# Antibody Fv designs against a CdiI immunity protein domain

Target, CdiI immunity protein domain-containing protein (bacterial): MTDYELIRLLLSRFFNYENYEEGIKNARNAIFKNPTTSEDWKRIVTEIRTHNLEAGQPLSLVHDGANQVLNENSDAEAYVWLEKMIKNVEREDEVVEKY

Starting antibody Fv, with each chain numbered sequentially from its first residue: VH: EVQLVQSGAEVKKPGASVKVSCKASGYTFTSYNMYWVRQAPGQGLEWIGEIFPDSGYANFNEKFKSRATLTVDTSTSTAYLELSSLRSEDTAVYYCARSGSPDYWGQGTLVTVSS VL: DIQMTQSPSSLSASVGDRVTITCKASQNVANFLAWFQQKPGKAPKGLIYSASKLQSGVPSRFSGSGSGTDFTLTISSLQPEDFATYYCQQYLSLPLTFGQGTKVEIK

Structure prediction before any mutation:
């Protein structure tokens, strides 16, 4: 499983069936309670932040993986969404805002 | 109205391949994951894999990974499962299912593998 | 693989009975647990997702509880249409796995 495939899988698990806020809560719960998910999360956070994904992959992660809508359909906007999502998951307080 | 309509029953010999189709209607095909489940006669449910129709990425149960292929044709809103090197234990009803709330399932496709 | 074990494998009940089915995961799956209903000759139907959330259109007599490794499906007052086989499924980790099923029969 490539890093892209792992990110895609985790986003699908966290956000499938759910709106953004519930997806963040699902992610927090999985990471806290499941050590394998916690390790995988650390890997995908690093991969996202290096901006090392192939062209079109960031957009696909948001639209297809997380089933979310962007203000503009670009990889740059997708990375903004992904970074905000990471910050919301890693804070244990309320979800501050959609990106 | 959301519908998933699968191809008809198949009878195969050991070592053959089968390709089951699942035609979707009534929703935006690329917005939902499609997954495949099988059920051997009198047995429980077994997850085969899932496909993300917009990108074509698929995840598999490792048990099937070497023999299973999941594909989509977005122009016809159709998903496909192909299973190769068939054995008698592959005899089952094969279902496609759309994720979400509510979920939607195809009617099932019986695949019989006998010598 | 995460094994899902249901109890009991079958049960007999009367209309109006409270029915409880348990599901145990071999590893912590947090709240990533779904319940399905299947009638003979039919495809499964989702009842519960996220351990306790009702799928759209599912009657309120169905409820789910639990987190981590121990989960319960409850039918508060069994109706004639509820005689079926029920499956739990974890969807946190690949491969997704189902319990072996619990058959609910007419007494």
């Amino acid at each position: 499983m490539t890093d892209y495939e792992l990110i895609r899988l985790l986003l699908s698990r966290f956000f499938n069936y759910e709106n953004y806020e519930e997806g963040i809560k699902n992610a927090r719960n999985a990471i806290f309670k499941n050590p394998t998910t916690s390790e995988d999360w650390k890997r995908i956070v690093t991969e996202i932040r290096t901006h090392n994904l192939e062209a079109g992959q960031p957009l696909s992660l948001v639209h297809d993986g997380a089933n979310q809508v962007l203000n503009e359909n670009s990889d740059a906007e997708a990375y903004v969404w992904l970074e905000k999502m990471i910050k919301n998951v890693e804070r244990e307080d309320e979800v501050v805002e959609k990106y | 109205e959301v519908q998933l309509v699968q191809s008809g029953a198949e009878v195969k010999k050991p070592g053959a391949s089968v390709k089951v189709s699942c035609k979707a209607s009534g929703y935006t095909f690329t917005s939902y994951n499609m997954y495949w489940v099988r059920q051997a006669p009198g047995q429980g449910l077994e997850w085969i894999g899932e496909i993300f129709p917009d990108s074509g990425y698929a995840n598999f149960n490792e048990k099937f990974k070497s023999r299973a292929t999941l594909t989509v044709d977005t122009s016809t809103s159709t998903a496909y499962l192909e299973l190769s090197s068939l054995r008698s234990e592959d005899t089952a009803v094969y279902y496609c299912a759309r994720s979400g709330s509510p979920d939607y399932w195809g009617q099932g496709t019986l695949v019989t593998v006998s010598s | 693989d995460i094994q899902m074990t249901q109890s009991p494998s079958s049960l007999s009940a009367s209309v109006g009975d409270r029915v409880t089915i348990t599901c145990k995961a071999s590893q912590n799956v947090a709240n990533f647990l779904a319940w399905f209903q299947q009638k003979p000759g039919k495809a499964p139907k989702g009842l519960i997702y996220s351990a306790s959330k009702l799928q759209s259109g599912v009657p309120s007599r169905f409820s789910g509880s639990g987190s981590g490794t121990d989960f319960t499906l409850t039918i508060s007052s069994l109706q004639p249409e509820d005689f079926a086989t029920y499956y739990c499924q974890q969807y946190l980790s690949l491969p997704l796995t189902f319990g072996q099923g619990t058959k609910v029969e007419i007494k």

Every structure and every outcome on this page was computed; none of it comes from a binding assay.

## Heavy CDR-H1 and CDR-H3

The first design joined three heavy-chain changes, S31T/N33G/G100T. Together they were predicted to disfavor complex formation strongly, and the starting design remained the incumbent. In CDR-H1, heavy N33 had hydrogen-bonded to target S12. Glycine has no side chain to replace that bond, and G33 made only slight contact with target Y17. The other two positions gained contacts: the backbone of heavy T31 hydrogen-bonded to target Y17, and heavy T100, in CDR-H3, packed against target R13. The lost polar contact at 33 may have mattered most, but the three changes were not separated.

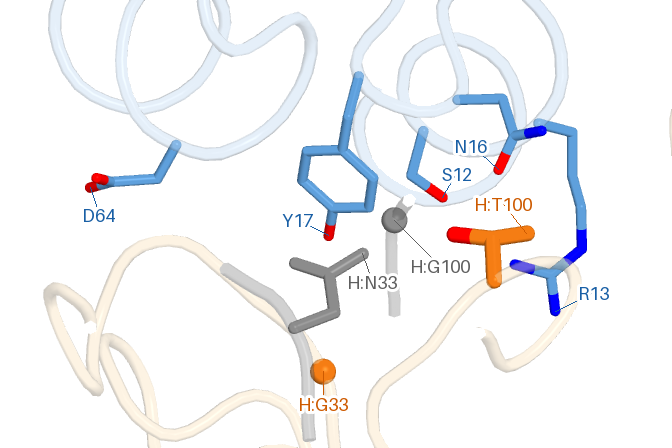
Close-up of heavy N33G and G100T, with the old side chains gray, the new ones orange and target residues S12, R13, N16, Y17 and D64 blue. These views use one predicted model apiece and draw its polar contacts as dashes; a bond that most other predictions lack is treated as absent in the text.

The next design carried heavy N33Y/S101M and light Y49H. Once these were introduced, the interaction between binder and target was predicted to weaken greatly, so none was kept. Before the changes, heavy N33 bonded to target S12, heavy S101 in CDR-H3 lightly touched target Y17, and light Y49, a framework residue, packed against that same Y17. The model gave no reliable placement for the new side chains, so their contacts could not be read. Replacing a small asparagine with a bulky tyrosine may have been part of the problem, though the other two changes could equally have contributed.

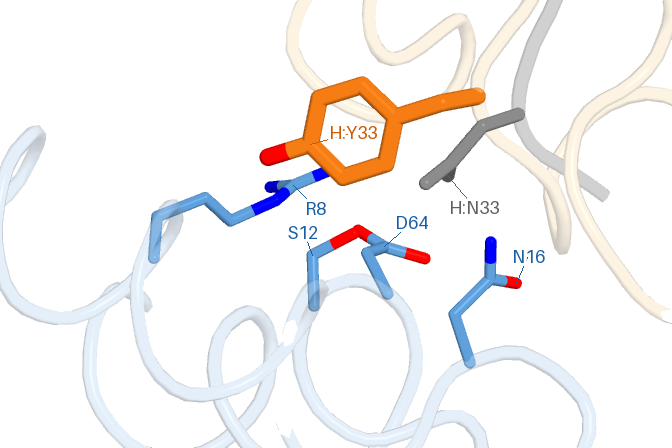
Close-up of heavy N33Y, laid onto the earlier design's pose, near target residues R8, S12, N16 and D64.

## Heavy CDR-H2 and light CDR-L1

Heavy Y57F was evaluated alone. This binder was predicted to bind more strongly than the incumbent, and it became the new one. Position 57 lies in CDR-H2, where the tyrosine ring had packed against target E5. Phenylalanine kept that contact and differed only in lacking the hydroxyl. Since the tyrosine hydroxyl had no recorded bond to the target, the likely gain was in no longer burying a polar group without a partner.

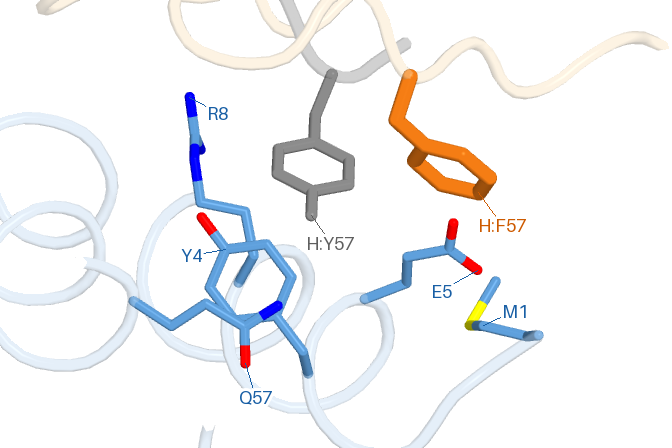
Close-up of heavy Y57F beside target residues M1, Y4, E5, R8 and Q57.

Light N31L came next, in CDR-L1. Following this change, the binder was predicted to bind the target much less tightly, and asparagine was retained. Light N31 had hydrogen-bonded to target N26. Leucine, with a similar size but no polar group, only grazed target N26 and N29. The likely reason is the loss of hydrogen bonding at a spot where the target itself presents polar asparagines.

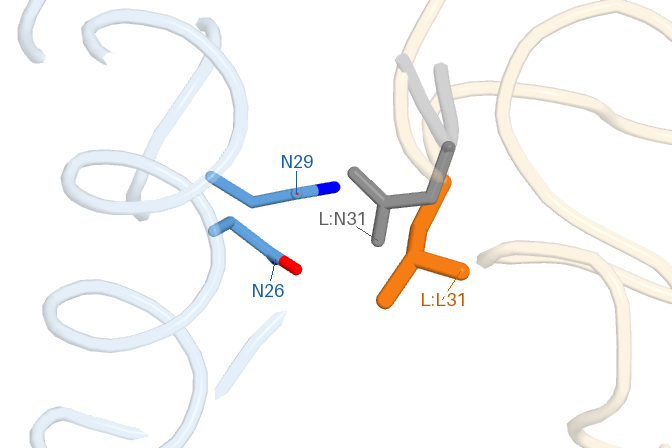
Close-up of light N31L with target residues N26 and N29.

Heavy D54S, again in CDR-H2, was predicted to favor complex formation, and it was carried forward. This happened despite an apparent loss of contacts: heavy D54 had formed a salt bridge with target R8 and a hydrogen bond to target S60, whereas S54 only brushed target D64. But the aspartate had also sat close to D64, which carries the same negative charge, and relief of that repulsion is the likely benefit. Nearby, heavy S55 gained a hydrogen bond to D64, while heavy F52 picked up packing on target S12 and D64 and let go of L9.

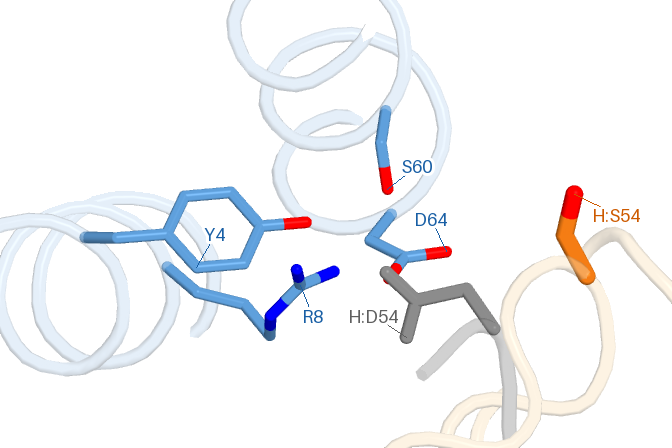
Close-up of heavy D54S with target residues Y4, R8, S60 and D64.

## Light CDR-L3 and its heavy-chain neighbors

Once light L94F was introduced in CDR-L3, the interaction between this binder and the target was predicted to weaken greatly. Leucine stayed. Locally the change looked favorable, because the leucine had packed on target L9 and the larger aromatic ring covered both L9 and R13. The heavy chain told another story: F52 and S55 lost their contacts with target D64, and F57 lost its packing on target R8, while N33 regained a hydrogen bond to target S12. The bigger ring probably cost more across the interface than it earned at its own position.

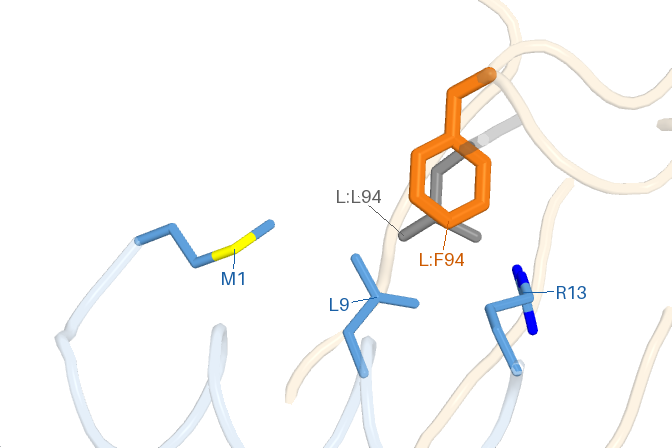
Close-up of light L94F with target residues M1, L9 and R13.

The following design combined heavy S31R/S99A with light L94F. This binder was predicted to bind more weakly than the incumbent, which stood unchanged. The side chain of heavy R31, in CDR-H1, hydrogen-bonded to target N67 and to the backbone of target H63, where serine had made only a passing contact with N67. Heavy A99, in CDR-H3, kept its packing on target Y17, and light F94 reached target M1, L9 and R13. Heavy S54 also bonded to target R8. Even so, heavy F52 and S55 again lost their contacts with target D64, a plausible cost that the new contacts did not repay.

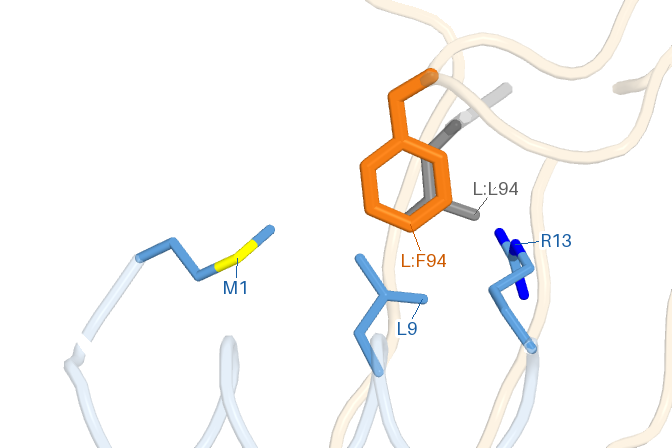
Close-up of light L94F in the design that also carried heavy S31R and S99A, with target residues M1, L9 and R13.

## Aromatic and charged positions of heavy CDR-H2

Following heavy F52I, the binder was predicted to bind the target less tightly, so phenylalanine was kept. In CDR-H2, F52 had packed against target R8, S12 and D64. Isoleucine held only R8. Elsewhere, heavy N33 gained a hydrogen bond to target S12, but heavy S55 lost its bond to D64 and heavy S99 its packing on Y17. The smaller, non-aromatic side chain probably covered too little of the target surface.

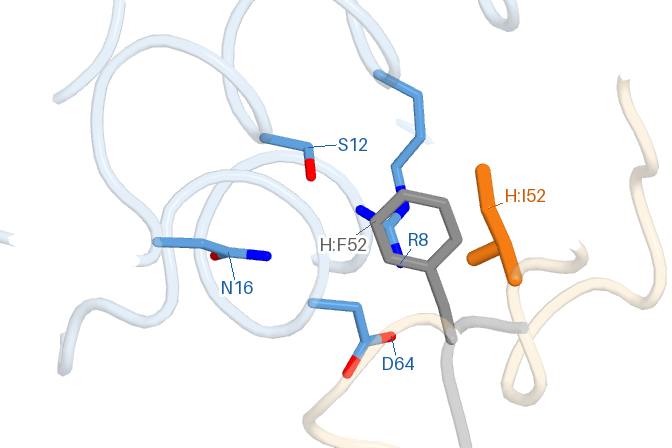
Close-up of heavy F52I with target residues R8, S12, N16 and D64.

Heavy E50Y/G100I and light N28M were then tried together, and were predicted to disfavor complex formation strongly. The incumbent was left as it was. Heavy E50, in CDR-H2, had formed a salt bridge with target R13. Light N28, in CDR-L1, had packed on target K33 while its backbone hydrogen-bonded to N34, and heavy G100 had only skimmed target Y17. No dependable pose emerged for the new residues. Tyrosine cannot supply the negative charge that paired with R13, which may explain part of the loss, but the design does not show which change did the harm.

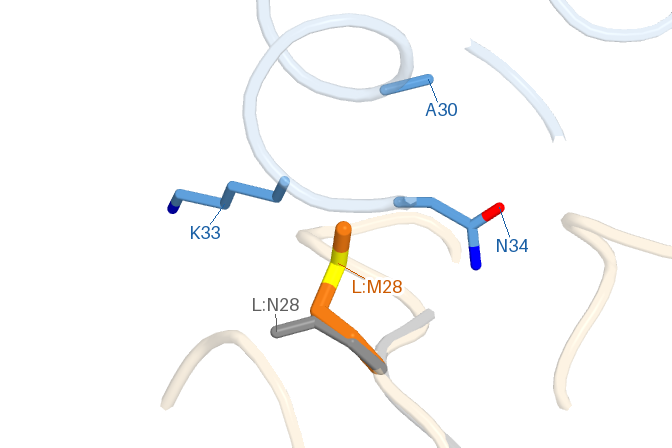
Close-up of light N28M, laid onto the earlier design's pose, near target residues A30, K33 and N34.

Position 52 was revisited with heavy F52Y. Once it was introduced, the interaction between this binder and the target was predicted to weaken, and the change was dropped. On contacts alone this is surprising: tyrosine kept the packing on target R8, S12 and D64 and added a hydrogen bond to S12. The contacts do not explain the result.

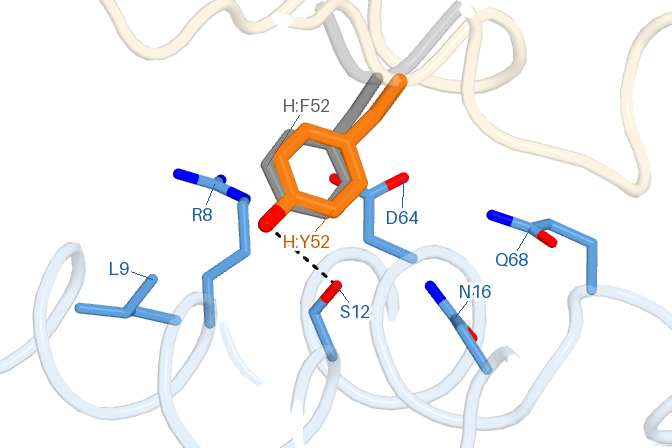
Close-up of heavy F52Y with target residues R8, L9, S12, N16, D64 and Q68.

The next design held heavy S54N/F57K and light L96W. This binder was predicted to bind far more weakly than the incumbent, and all three changes were set aside. Heavy S54 had lightly touched target D64, heavy F57 had packed on target E5 and R8, and light L96, in CDR-L3, had just reached target R13. The modelled pose was too uncertain to show what replaced these contacts. Lysine at 57 could have attracted E5, but it would also have placed a positive charge near R8, a possible penalty in a design whose three changes cannot be told apart.

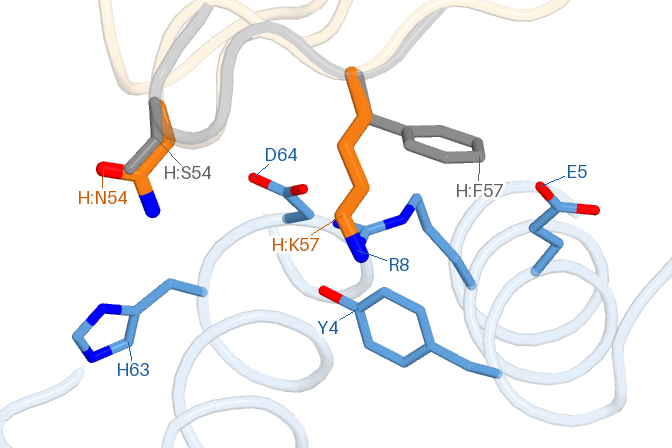
Close-up of heavy S54N and F57K, laid onto the earlier design's pose, near target residues Y4, E5, R8, H63 and D64.

## Polar positions 33 and 55 of the heavy chain

Following heavy N33K, a single change in CDR-H1, the binder was predicted to bind the target much less tightly. Asparagine stayed in place. In the incumbent, N33 made only light contact with target N16, so little direct bonding was at stake. No trustworthy pose was obtained for the lysine. Its greater length and positive charge were probably hard to accommodate where a compact, neutral residue had been.

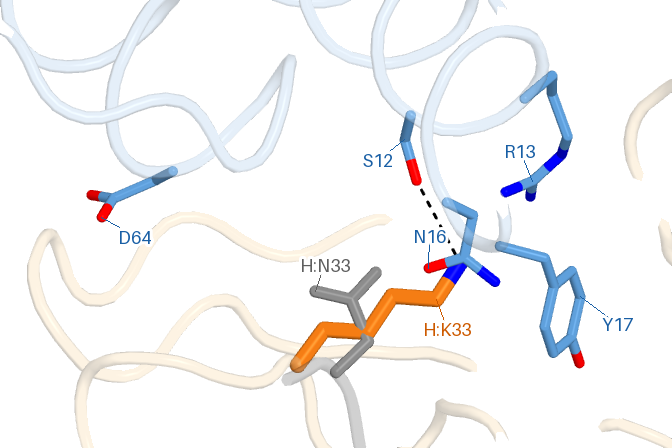
Close-up of heavy N33K with target residues S12, R13, N16, Y17 and D64.

Heavy S55R, in CDR-H2, was likewise predicted to disfavor complex formation strongly, and it was not carried forward. Heavy S55 had hydrogen-bonded to target D64. Arginine has the opposite charge to D64 and might have seemed a natural partner, yet the model did not settle on a placement for it. The likely obstacle was its bulk in a position held by a small serine.

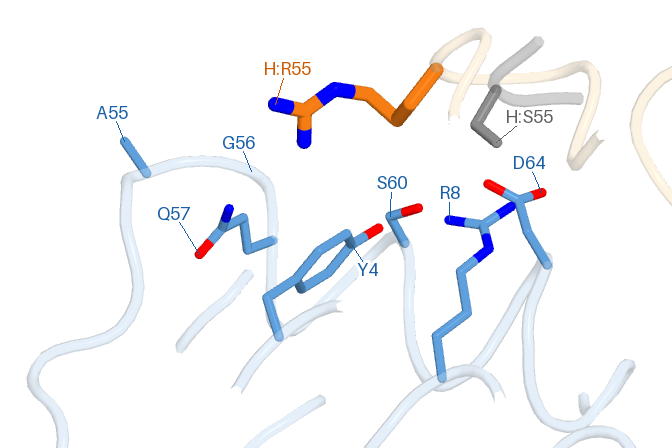
Close-up of heavy S55R with target residues Y4, R8, A55, G56, Q57, S60 and D64.

## CDR-H1, CDR-L3 and CDR-H3 together

Another combination paired heavy S31R with light L94F/P95T. Once these were introduced, the interaction between this binder and the target was predicted to strengthen, and the design became the incumbent. Heavy R31 packed on target V69. Light F94 covered target M1, L6, L9, L10 and R13, and its backbone hydrogen-bonded to R13. Light T95, like the proline before it, had no lasting target contact. Heavy F52 moved from D64 to L9, heavy S54 took over the hydrogen bond to D64 that S55 gave up, heavy Y35 bonded to target N16, and heavy S99 left Y17. The wide hydrophobic contact of F94 probably helped, but the gain belongs to the combination.

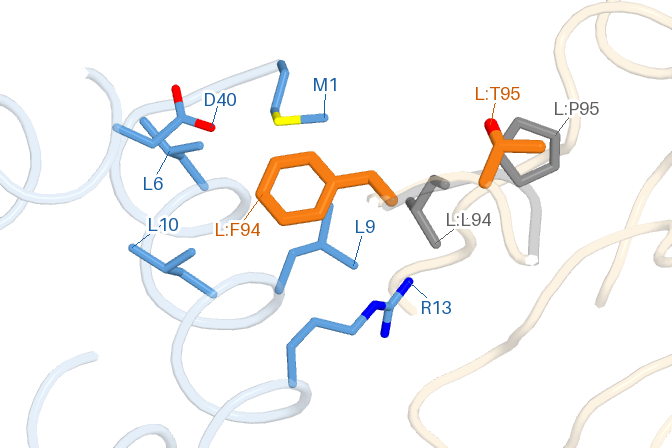
Close-up of light L94F and P95T with target residues M1, L6, L9, L10, R13 and D40.

Heavy S101L was evaluated next, in CDR-H3. This binder was predicted to bind about as strongly as the incumbent, so the change was not adopted. Serine had only touched target Y17, whereas leucine packed against it. The added hydrophobic contact probably brought too little to alter the balance.

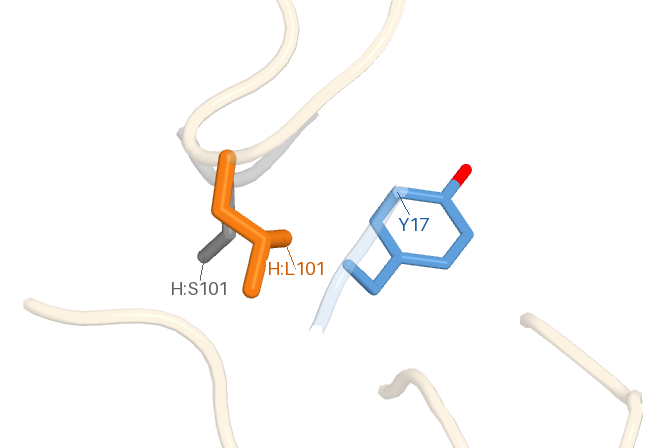
Close-up of heavy S101L with target residue Y17.

A further design combined heavy S54D with light A30Y/Y91W. Following these changes, the binder was predicted to bind the target much less tightly, and the incumbent was retained. Contacts were plentiful. Heavy D54 regained its salt bridge with target R8 and bonded to Y4 and S60; light Y30 packed on N29, K33 and N34 and bonded to the backbone of the latter two; light W91 packed on R13 and Y17. However, D54 again lay close to the like-charged D64, a likely contributor, although the two light-chain changes may also have hurt.

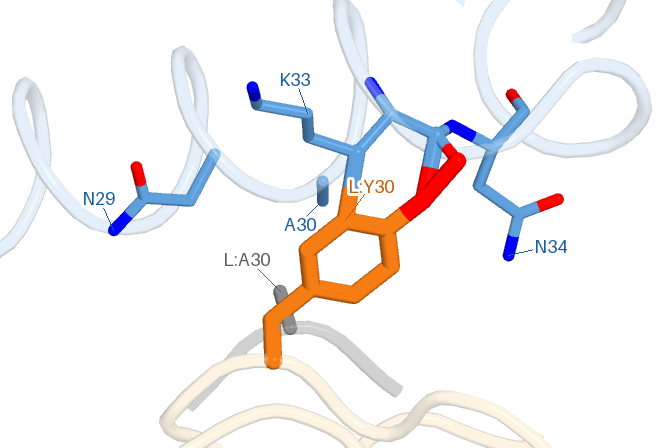
Close-up of light A30Y with target residues N29, A30, K33 and N34.

## The best design

The best design overall was the one that added heavy S31R and light L94F/P95T to the earlier heavy Y57F and D54S. Its predicted improvement over the starting design was large.

Best design, heavy and light chains: VH: EVQLVQSGAEVKKPGASVKVSCKASGYTFTRYNMYWVRQAPGQGLEWIGEIFPSSGFANFNEKFKSRATLTVDTSTSTAYLELSSLRSEDTAVYYCARSGSPDYWGQGTLVTVSS VL: DIQMTQSPSSLSASVGDRVTITCKASQNVANFLAWFQQKPGKAPKGLIYSASKLQSGVPSRFSGSGSGTDFTLTISSLQPEDFATYYCQQYLSFTLTFGQGTKVEIK

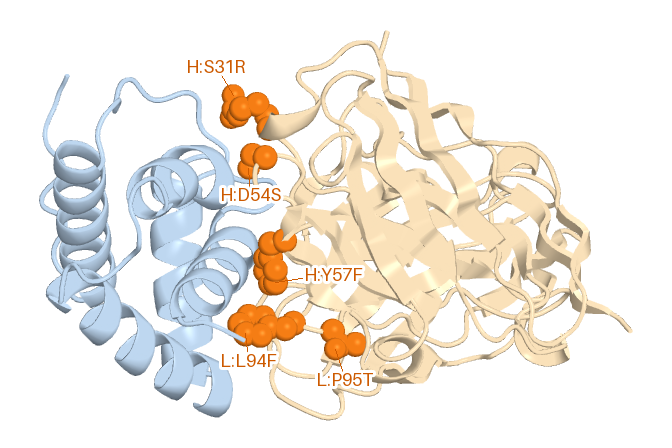
The whole final complex, with the target pale blue, the binder pale orange and the side chains that differ from the start shown as orange spheres.

## What this target wants from a binder

The predictions favor a flat aromatic core in heavy CDR-H2. Position 52 wants phenylalanine: both isoleucine and tyrosine fared worse there as single changes. Position 57 also favors phenylalanine over tyrosine, and lysine failed there only as part of a combination.

Around that core, side chains near target D64 should be small and free of negative charge. Serine at heavy 54 was favored over aspartate, and arginine at heavy 55 was strongly disfavored. Heavy N33 is best left alone, since lysine failed by itself and glycine and tyrosine failed in combinations. Heavy E50 is worth keeping for its salt bridge with target R13, though it was only ever replaced alongside other changes.

On the light chain, N31 should stay polar to meet target N26 and N29. Light K53, which pairs with target E18 and E22, was never varied, but its positive charge suits them. Phenylalanine at light 94 can cover the hydrophobic patch around target L9, but its value depends on context: it was disfavored alone and with heavy S31R/S99A, and favored only with heavy S31R and light P95T. Heavy 101 appears tolerant, as leucine there changed little.

The broader lesson is that an added contact does not guarantee a better prediction. Matching charge and size to the target, without disturbing the contacts around them, was the safer guide.